The surface that the binder covers on ribonuclease VapC, a bacterial RNA-cutting enzyme best known as the toxin of toxin-antitoxin pairs, is built mostly from helices, with a few loop residues at its edge. Greasy and aromatic side chains lie there among arginines and acids, so a binder meets both oily patches and strong charges.

The target's sequence: METSTTSDTVLGFDTGFFQRLYARDAQATTAWDDVRAERAVGAISCITLFELERLGLRGGVLPRDVAEGLVRSLPVTCRVVWLGADDGADRLHRAVRLAHGNGLAMADAIILTSLLDAGATTVYTTDSDFERYDGPVHVVQL

The binder was a nanobody, a single antibody domain that reaches its target mainly through three loops, CDR1, CDR2 and CDR3. The starting sequence: QVQLQESGGGLVQPGGSLRLSCAASGTDFRLNEMGWYRQAPGKERELVASILFDFLITYAESVEGRFTISRDNVKNTLYLQMNSLKPEDTAMYYCRDVYTGSWGQGTQVTVSS

Predicted structure:
Amino acid sequence: METSTTSDTVLGFDTGFFQRLYARDAQATTAWDDVRAERAVGAISCITLFELERLGLRGGVLPRDVAEGLVRSLPVTCRVVWLGADDGADRLHRAVRLAHGNGLAMADAIILTSLLDAGATTVYTTDSDFERYDGPVHVVQL
Amino acid sequence: QVQLQESGGGLVQPGGSLRLSCAASGTDFRLNEMGWYRQAPGKERELVASILFDFLITYAESVEGRFTISRDNVKNTLYLQMNSLKPEDTAMYYCRDVYTGSWGQGTQVTVSS
Repeated sequence: METSTTSDTVLGFDTGFFQRLYARDAQATTAWDDVRAERAVGAISCITLFELERLGLRGGVLPRDVAEGLVRSLPVTCRVVWLGADDGADRLHRAVRLAHGNGLAMADAIILTSLLDAGATTVYTTDSDFERYDGPVHVVQL
Repeated sequence: QVQLQESGGGLVQPGGSLRLSCAASGTDFRLNEMGWYRQAPGKERELVASILFDFLITYAESVEGRFTISRDNVKNTLYLQMNSLKPEDTAMYYCRDVYTGSWGQGTQVTVSS
């Protein structure tokens, strides 16, 4: 796919962001519009793809076919951070330090580390645990 | 094989309206994000509007309020209703299945007095 010239702004999204997007949350919708219009780059961890598909299989708030459609769209629309990339062991080492230092669960630490590695300066989340991170990122609690 | 066939383009005066259609086959239309893109002479192809299901709809700022994207999952057809057309809207309009990366051949929209 041919890349276009885009803003340097990178917005990070966790799994909860997409549940809010499905619920038509105004802040979530605005952030996503920026990514789709290429005014910003959206970033996700591969863990978010796993969690979305699992939520769809459980049913509940996120229907299975909606989860499937999101999992299809996100790798095309967003920068996805995979664990098995060139510096995967280092990424896990840093995620472990971040988890220990900030009291984050494993999945949250991997997600946050991945979003930081993707260059995210703003992270949209429903998880208040991300506010424990005191580094240079703006957390938007949805 | 994915096939996307656009129709509904044409010549129209400023302030007029057109409705574009894109018939899709060979794809999981209902599950896939679909979009309209356009390319004016000498310019790069740009997003006009995209839609996934009924809740992930995005418009370029230049067309918001004037254009409406929609889809019919029974007919596997994507639509673009274009109102209040301006000369700046003159372009070749392309249908895209975002998941598969497939493009249609395009339909020309020309807005001139």

Residues are numbered sequentially along each chain as shown, not by an antibody scheme.

In the starting model, CDR1 and CDR2 did most of the work. CDR1 offered Asp28, Asn32 and Glu33 to the target's Arg72, Arg36 and Ser73. CDR2 placed Leu52, Phe53, Phe55 and Leu56 over target residues including Leu21, Tyr22, Trp32, Val66 and Leu70. CDR3 added Val98 and Tyr99 near Val76 and Arg72.

Structures and outcomes alike were computed: a score from a structure prediction model, not a laboratory assay, decided how each design fared. Each step below was compared with the reference, meaning the best design up to that point, and the mutation and the old contacts come first so that the outcome can be guessed.

The first step changed CDR2, with phenylalanine 55 to tryptophan. Phe55 had lain against the target's Leu21, Tyr22, Arg24 and Val66, a largely greasy and aromatic spot. The mutant was superior by the score and became the reference. Trp55 kept Leu21, Tyr22 and Arg24 but no longer touched Val66, and neighboring Leu52 and Phe53 each gave up a contact. The contact list therefore does not explain the gain; the larger aromatic surface of tryptophan may suit this spot.

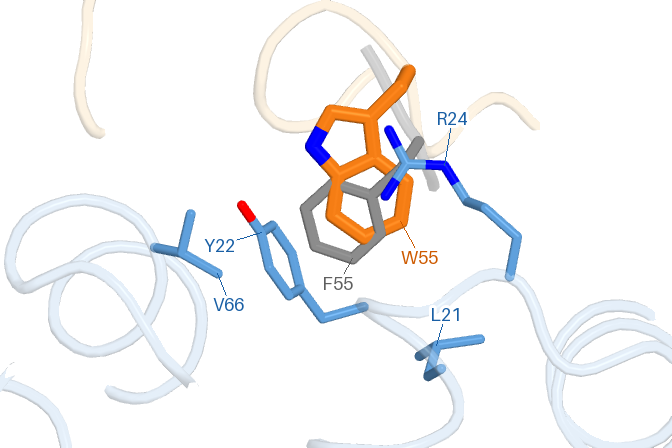
Phenylalanine 55 to tryptophan, with the old side chain in gray, the new one in orange and the target's Leu21, Tyr22, Arg24 and Val66 in blue. Here and below, any dashes link polar atoms that lie close in one sampled model; only those that persist from model to model count as bonds in the text.

The next step moved to CDR3, with tyrosine 99 to glutamine. Tyr99 had rested against the target's Arg72. The mutation was expected to reduce affinity, so the reference stayed as it was. Gln99 still touched Arg72, and its side chain gained hydrogen bonds to the backbone of Arg72 and Ser73. Elsewhere, Leu31 lost its contact with Asp65 and Leu52 its contact with Gly69. One possible reading is that the new polar bonds did not repay the loss of the aromatic ring.

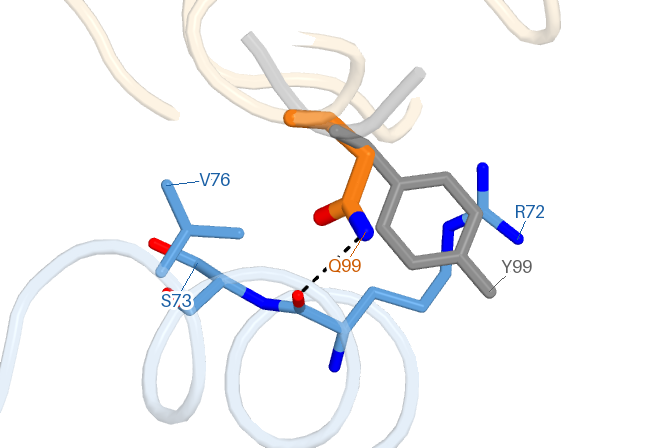
Tyrosine 99 to glutamine, beside the target's Arg72, Ser73 and Val76.

Attention returned to CDR2 with tryptophan 55 to aspartate. In the reference, Trp55 covered the target's Leu21, Tyr22 and Arg24. An acid there would sit near an arginine, but also among greasy neighbors. The mutant was expected to be a far weaker binder and was not carried forward. The model gave no trustworthy placement for Asp55, so no new contacts can be read. A small charged group probably could not replace the broad, oily face of tryptophan.

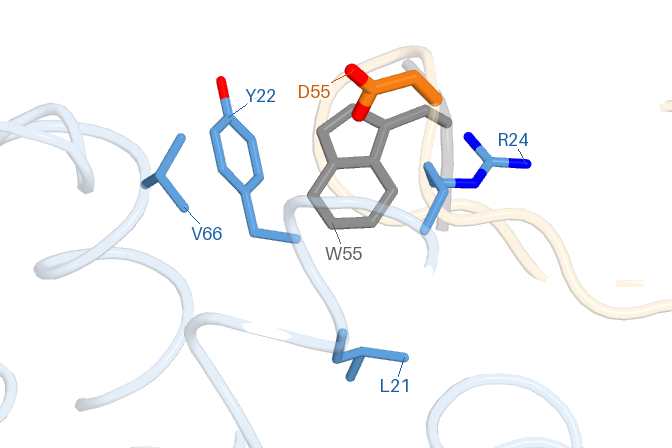
Tryptophan 55 to aspartate, facing the target's Leu21, Tyr22, Arg24 and Val66.

The following step trimmed a neighboring CDR2 residue, leucine 56 to valine. Leu56 had been nestled against the target's Leu21 and Trp32. Both side chains are greasy, but valine is shorter. By the score, the mutant was greatly inferior, and the reference was kept. Val56 could not be placed with confidence, so the lost contacts cannot be itemized. The shorter side chain may simply have failed to fill the space between binder and target.

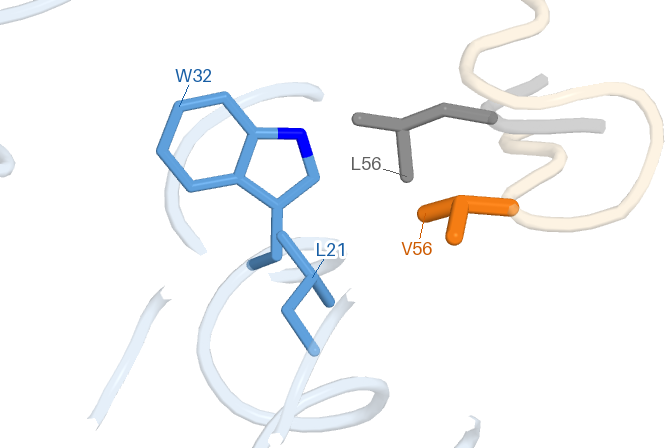
Leucine 56 to valine, near the target's Leu21 and Trp32.

In CDR3, the next mutation was valine 98 to tryptophan. Val98 had made a small greasy contact with the target's Val76. The change was expected to reduce affinity severely, and the reference did not move. Trp98 actually touched more of the target, reaching Arg36 as well as Val76. Its contacts therefore do not account for the loss, though its bulk may have been a poor fit.

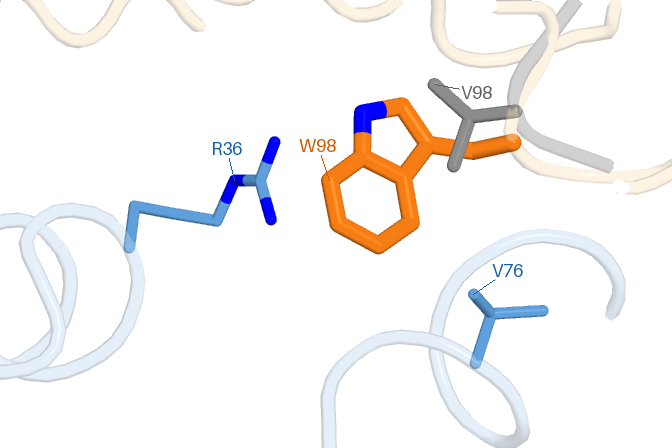
Valine 98 to tryptophan, with the target's Arg36 and Val76.

A CDR1 charge came next, with arginine 30 to serine. Arg30 had formed a salt bridge with the target's Asp65. Serine is short and uncharged, so it could not keep that bond. The mutant scored about level with the reference, which was retained. Ser30 made no lasting contact with the target. The salt bridge seems to have contributed little to the predicted binding, perhaps because it lay on an exposed, flexible part of the interface.

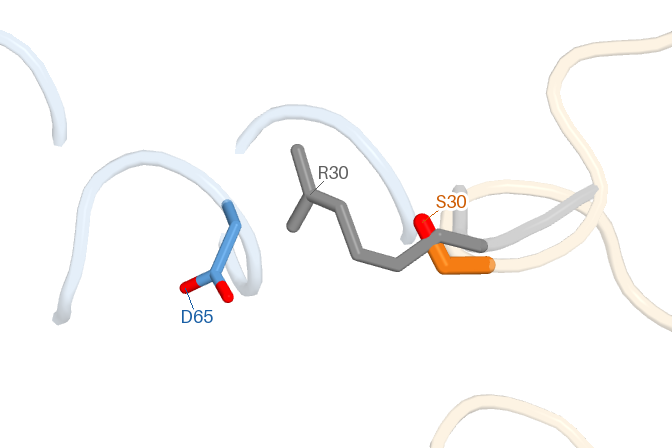
Arginine 30 to serine, opposite the target's Asp65.

Three mutations then arrived together: glutamate 33 to serine in CDR1, and serine 50 to glycine and leucine 56 to arginine in CDR2. Glu33 had held the target's Arg36 through a salt bridge and Ser73 through a hydrogen bond. Ser50 had hydrogen-bonded to Arg36, and Leu56 had covered Leu21 and Trp32. The combination was expected to be a far weaker binder and was dropped. None of the three new residues was placed reliably. The set removed an acid facing an arginine and put a charge in a greasy spot, but this step alone cannot divide the blame.

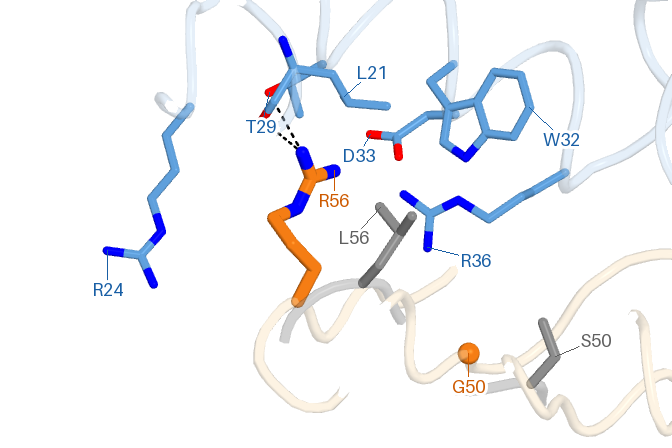
Leucine 56 to arginine and serine 50 to glycine, near target residues including Leu21, Trp32, Asp33 and Arg36.

Another triple followed: arginine 30 to lysine in CDR1, with valine 98 to leucine and tyrosine 99 to glutamine in CDR3. In the reference, Arg30 bridged to the target's Asp65, Val98 touched Val76, and Tyr99 lay on Arg72. The triple mutant was superior by the score and became the new reference. Lys30 made no stable contact. Leu98 moved its contact to Arg36, while Gln99 touched Arg72 and hydrogen-bonded to its backbone. The framework residue Leu47 gained a contact with Ala37, although Glu33 lost its bond to Ser73 and Ser50 its bond to Arg36. Gln99 had scored worse by itself, so the benefit probably depended on its partners, but which one mattered was not isolated.

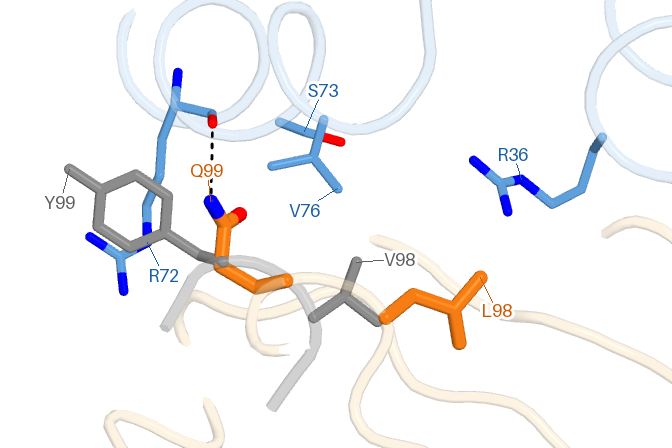
Valine 98 to leucine and tyrosine 99 to glutamine, beside the target's Arg36, Arg72, Ser73 and Val76.

On this new background, leucine 98 to tryptophan was tried in CDR3. Leu98 was resting against the target's Arg36. The mutant was expected to bind much more weakly, and the reference stood. Trp98 touched both Arg36 and Val76, and Glu33 regained its hydrogen bond to Ser73. In exchange, Leu47 lost Arg36 and Ala37, and Ser50 lost Arg36. The large ring system may have pushed its neighbors out of their places.

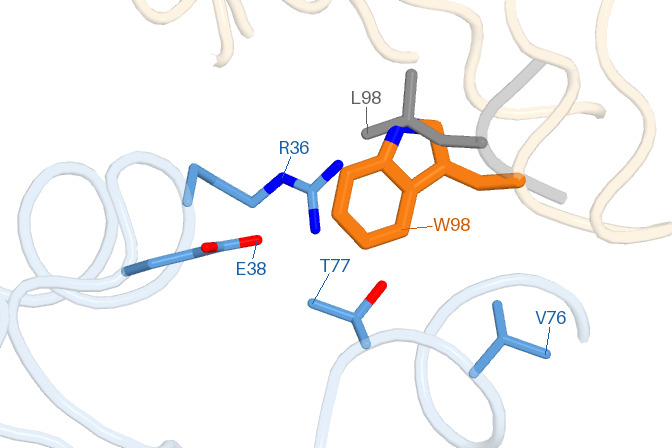
Leucine 98 to tryptophan, with the target's Arg36, Glu38, Val76 and Thr77.

CDR1 was revisited with glutamate 33 to aspartate, which keeps the negative charge on a shorter side chain. Glu33 both touched the target's Arg36 and formed a salt bridge with it. By the score, the mutant was inferior by a wide margin, and it was set aside. The model did not place Asp33 confidently. A plausible reason is reach: the charge was right, but the shorter arm may not have brought it close enough to Arg36.

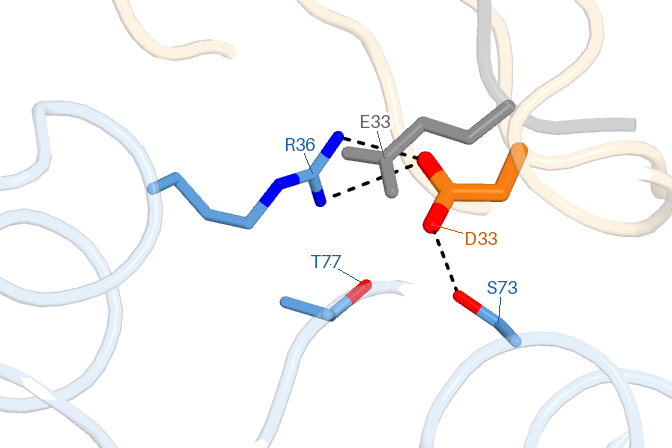
Glutamate 33 to aspartate, facing the target's Arg36, Ser73 and Thr77.

Serine 50 to glycine was then tested alone in CDR2. Ser50 was in contact with the target's Arg36, and glycine has no side chain to offer. The mutation was expected to reduce affinity greatly, leaving the reference unchanged. Gly50 kept only a marginal touch on Arg36, and the whole binder shifted on the target. Some contacts appeared, such as Leu52 on Trp32, but Asp28 lost its salt bridge with Arg72 and Asn32 its hydrogen bond to the same arginine. Losing even this small side chain, and perhaps gaining glycine's flexibility, seems to have unsettled the fit.

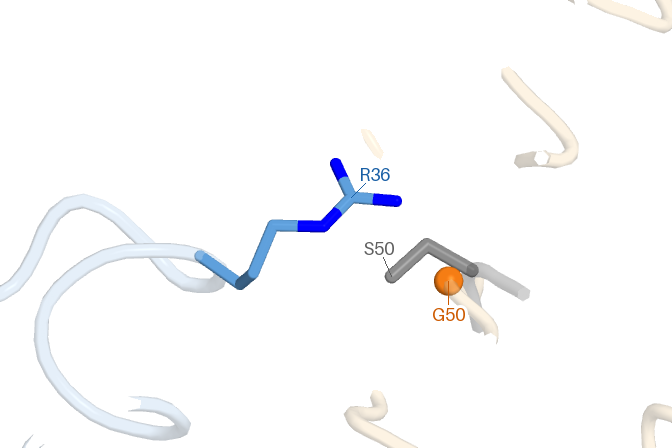
Serine 50 to glycine, next to the target's Arg36.

The CDR2 position 53 came next, with phenylalanine 53 to tryptophan. Phe53 lay over the target's Val66, Gly69 and Leu70. The larger aromatic was expected to make a far weaker binder, so the reference remained. Trp53 did reach Leu21 and Tyr22 while keeping Val66 and Leu70, so the contacts do not explain the drop. Excess bulk is one possibility.

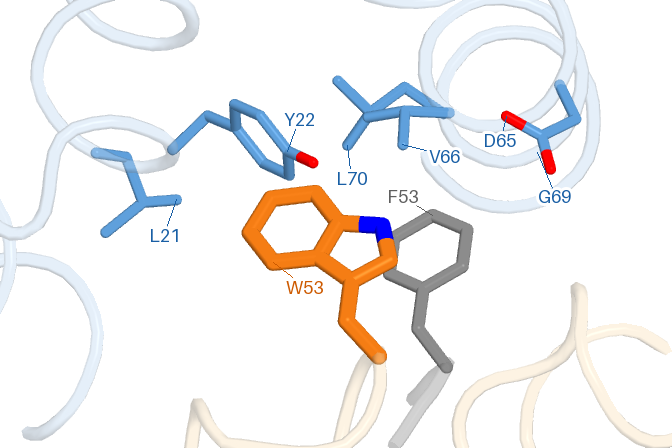
Phenylalanine 53 to tryptophan, over target residues including Leu21, Tyr22, Val66 and Leu70.

The same residue was then changed from phenylalanine 53 to lysine. This swapped a greasy ring over Val66, Gly69 and Leu70 for a long, positively charged chain, with the target's Asp65 nearby. The mutant was expected to enhance affinity and replaced the reference. Lys53 formed a salt bridge with Asp65. Around it, Glu33 regained its hydrogen bond to Ser73, and Trp55 took up contacts with Val66 and Leu70 while leaving Arg24. The opposite charges of lysine and aspartate offer a likely reason.

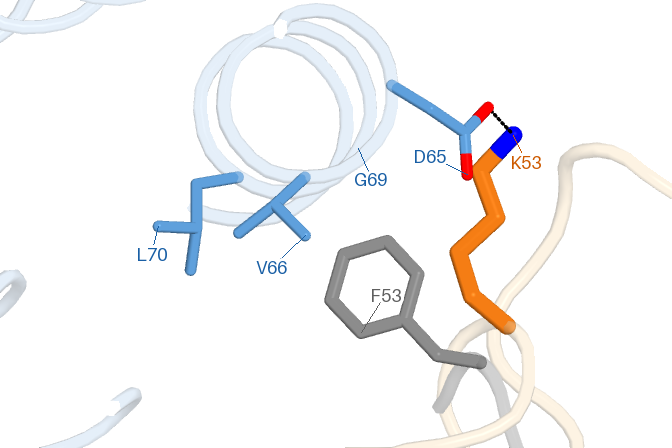
Phenylalanine 53 to lysine, near the target's Asp65, Val66, Gly69 and Leu70.

CDR3 was altered again with leucine 98 to proline. Leu98 was in contact with the target's Arg36. The mutant was greatly inferior by the score and was not kept. Pro98 made only a slight contact with Val76. Leu47 lost Ala37, Ser50 lost Arg36, and Asp28 lost its salt bridge with Arg72. Proline is compact and stiffens the backbone, which may have disturbed the loop.

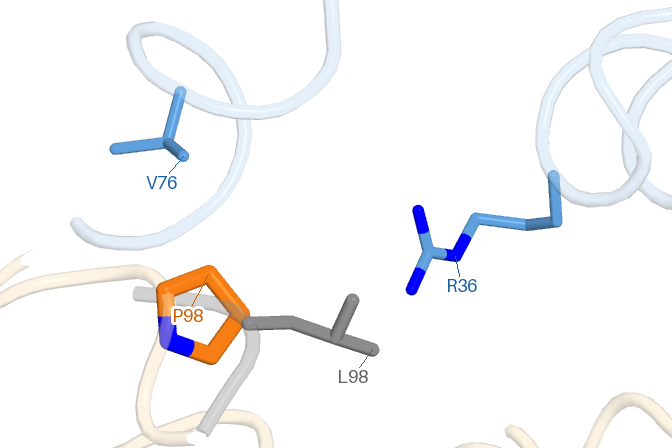
Leucine 98 to proline, with the target's Arg36 and Val76.

Another step reversed an earlier change in CDR2, tryptophan 55 to phenylalanine. Trp55 now covered the target's Leu21, Tyr22, Val66 and Leu70. The mutant was expected to be a much weaker binder, and the reference held. Phe55 kept only Tyr22 and Val66, while Lys53 lost its salt bridge with Asp65 and Leu98 its contact with Arg36. The smaller ring probably covered too little of this greasy patch.

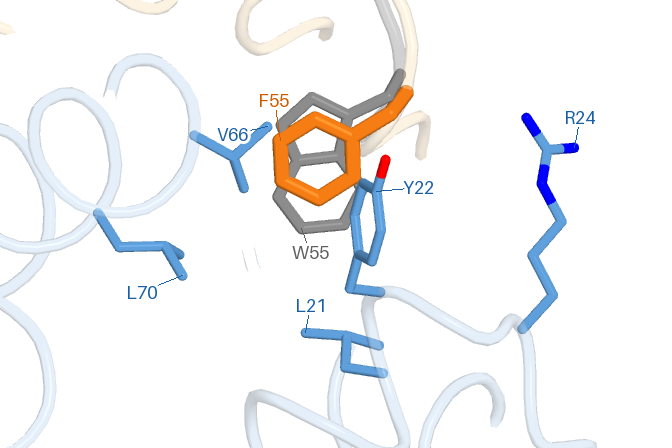
Tryptophan 55 to phenylalanine, against target residues including Leu21, Tyr22, Val66 and Leu70.

The best design overall was therefore the one that gained lysine 53. Relative to the start it carries Lys30, Lys53, Trp55, Leu98 and Gln99, and it is predicted to bind far better. Its sequence: QVQLQESGGGLVQPGGSLRLSCAASGTDFKLNEMGWYRQAPGKERELVASILKDWLITYAESVEGRFTISRDNVKNTLYLQMNSLKPEDTAMYYCRDLQTGSWGQGTQVTVSS

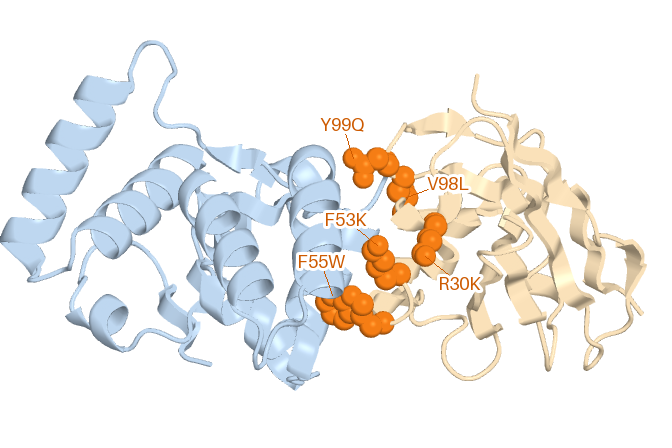
The whole complex of the best design, with the target in pale blue, the binder in pale orange and the side chains that differ from the start as orange spheres.

What does this target want from a binder? The predictions favor a large aromatic at position 55, over Leu21, Tyr22, Val66 and Leu70: tryptophan outscored phenylalanine on two backgrounds, and aspartate failed. Position 56 favors leucine, against Leu21 and Trp32; shorter valine did badly, and arginine failed as part of a group. Position 53 favors lysine, which can pair with Asp65, over phenylalanine or bulkier tryptophan.

Arg36 is best met by glutamate at position 33, since shortening it to aspartate was costly, and by serine at position 50, which glycine could not replace. At position 98, a mid-sized greasy side chain is favored: tryptophan and proline both scored far worse, while leucine's advantage over valine was seen only alongside other changes. Glutamine at 99 remains uncertain, as it hurt alone but was part of a successful set. Position 30 looks tolerant, since losing its salt bridge made little difference.

Asp28 and Asn32, which both engage Arg72, and Thr58, which hydrogen-bonds to Asp33, look useful in the model but were never varied. Glu44 in the framework sits close to the target's Glu2, a like-charge pairing that was also left untested. Overall, the predictions favor matching the target's charges at the right reach, filling its greasy patch fully, and avoiding both oversized rings in CDR3 and changes that loosen or distort the loops.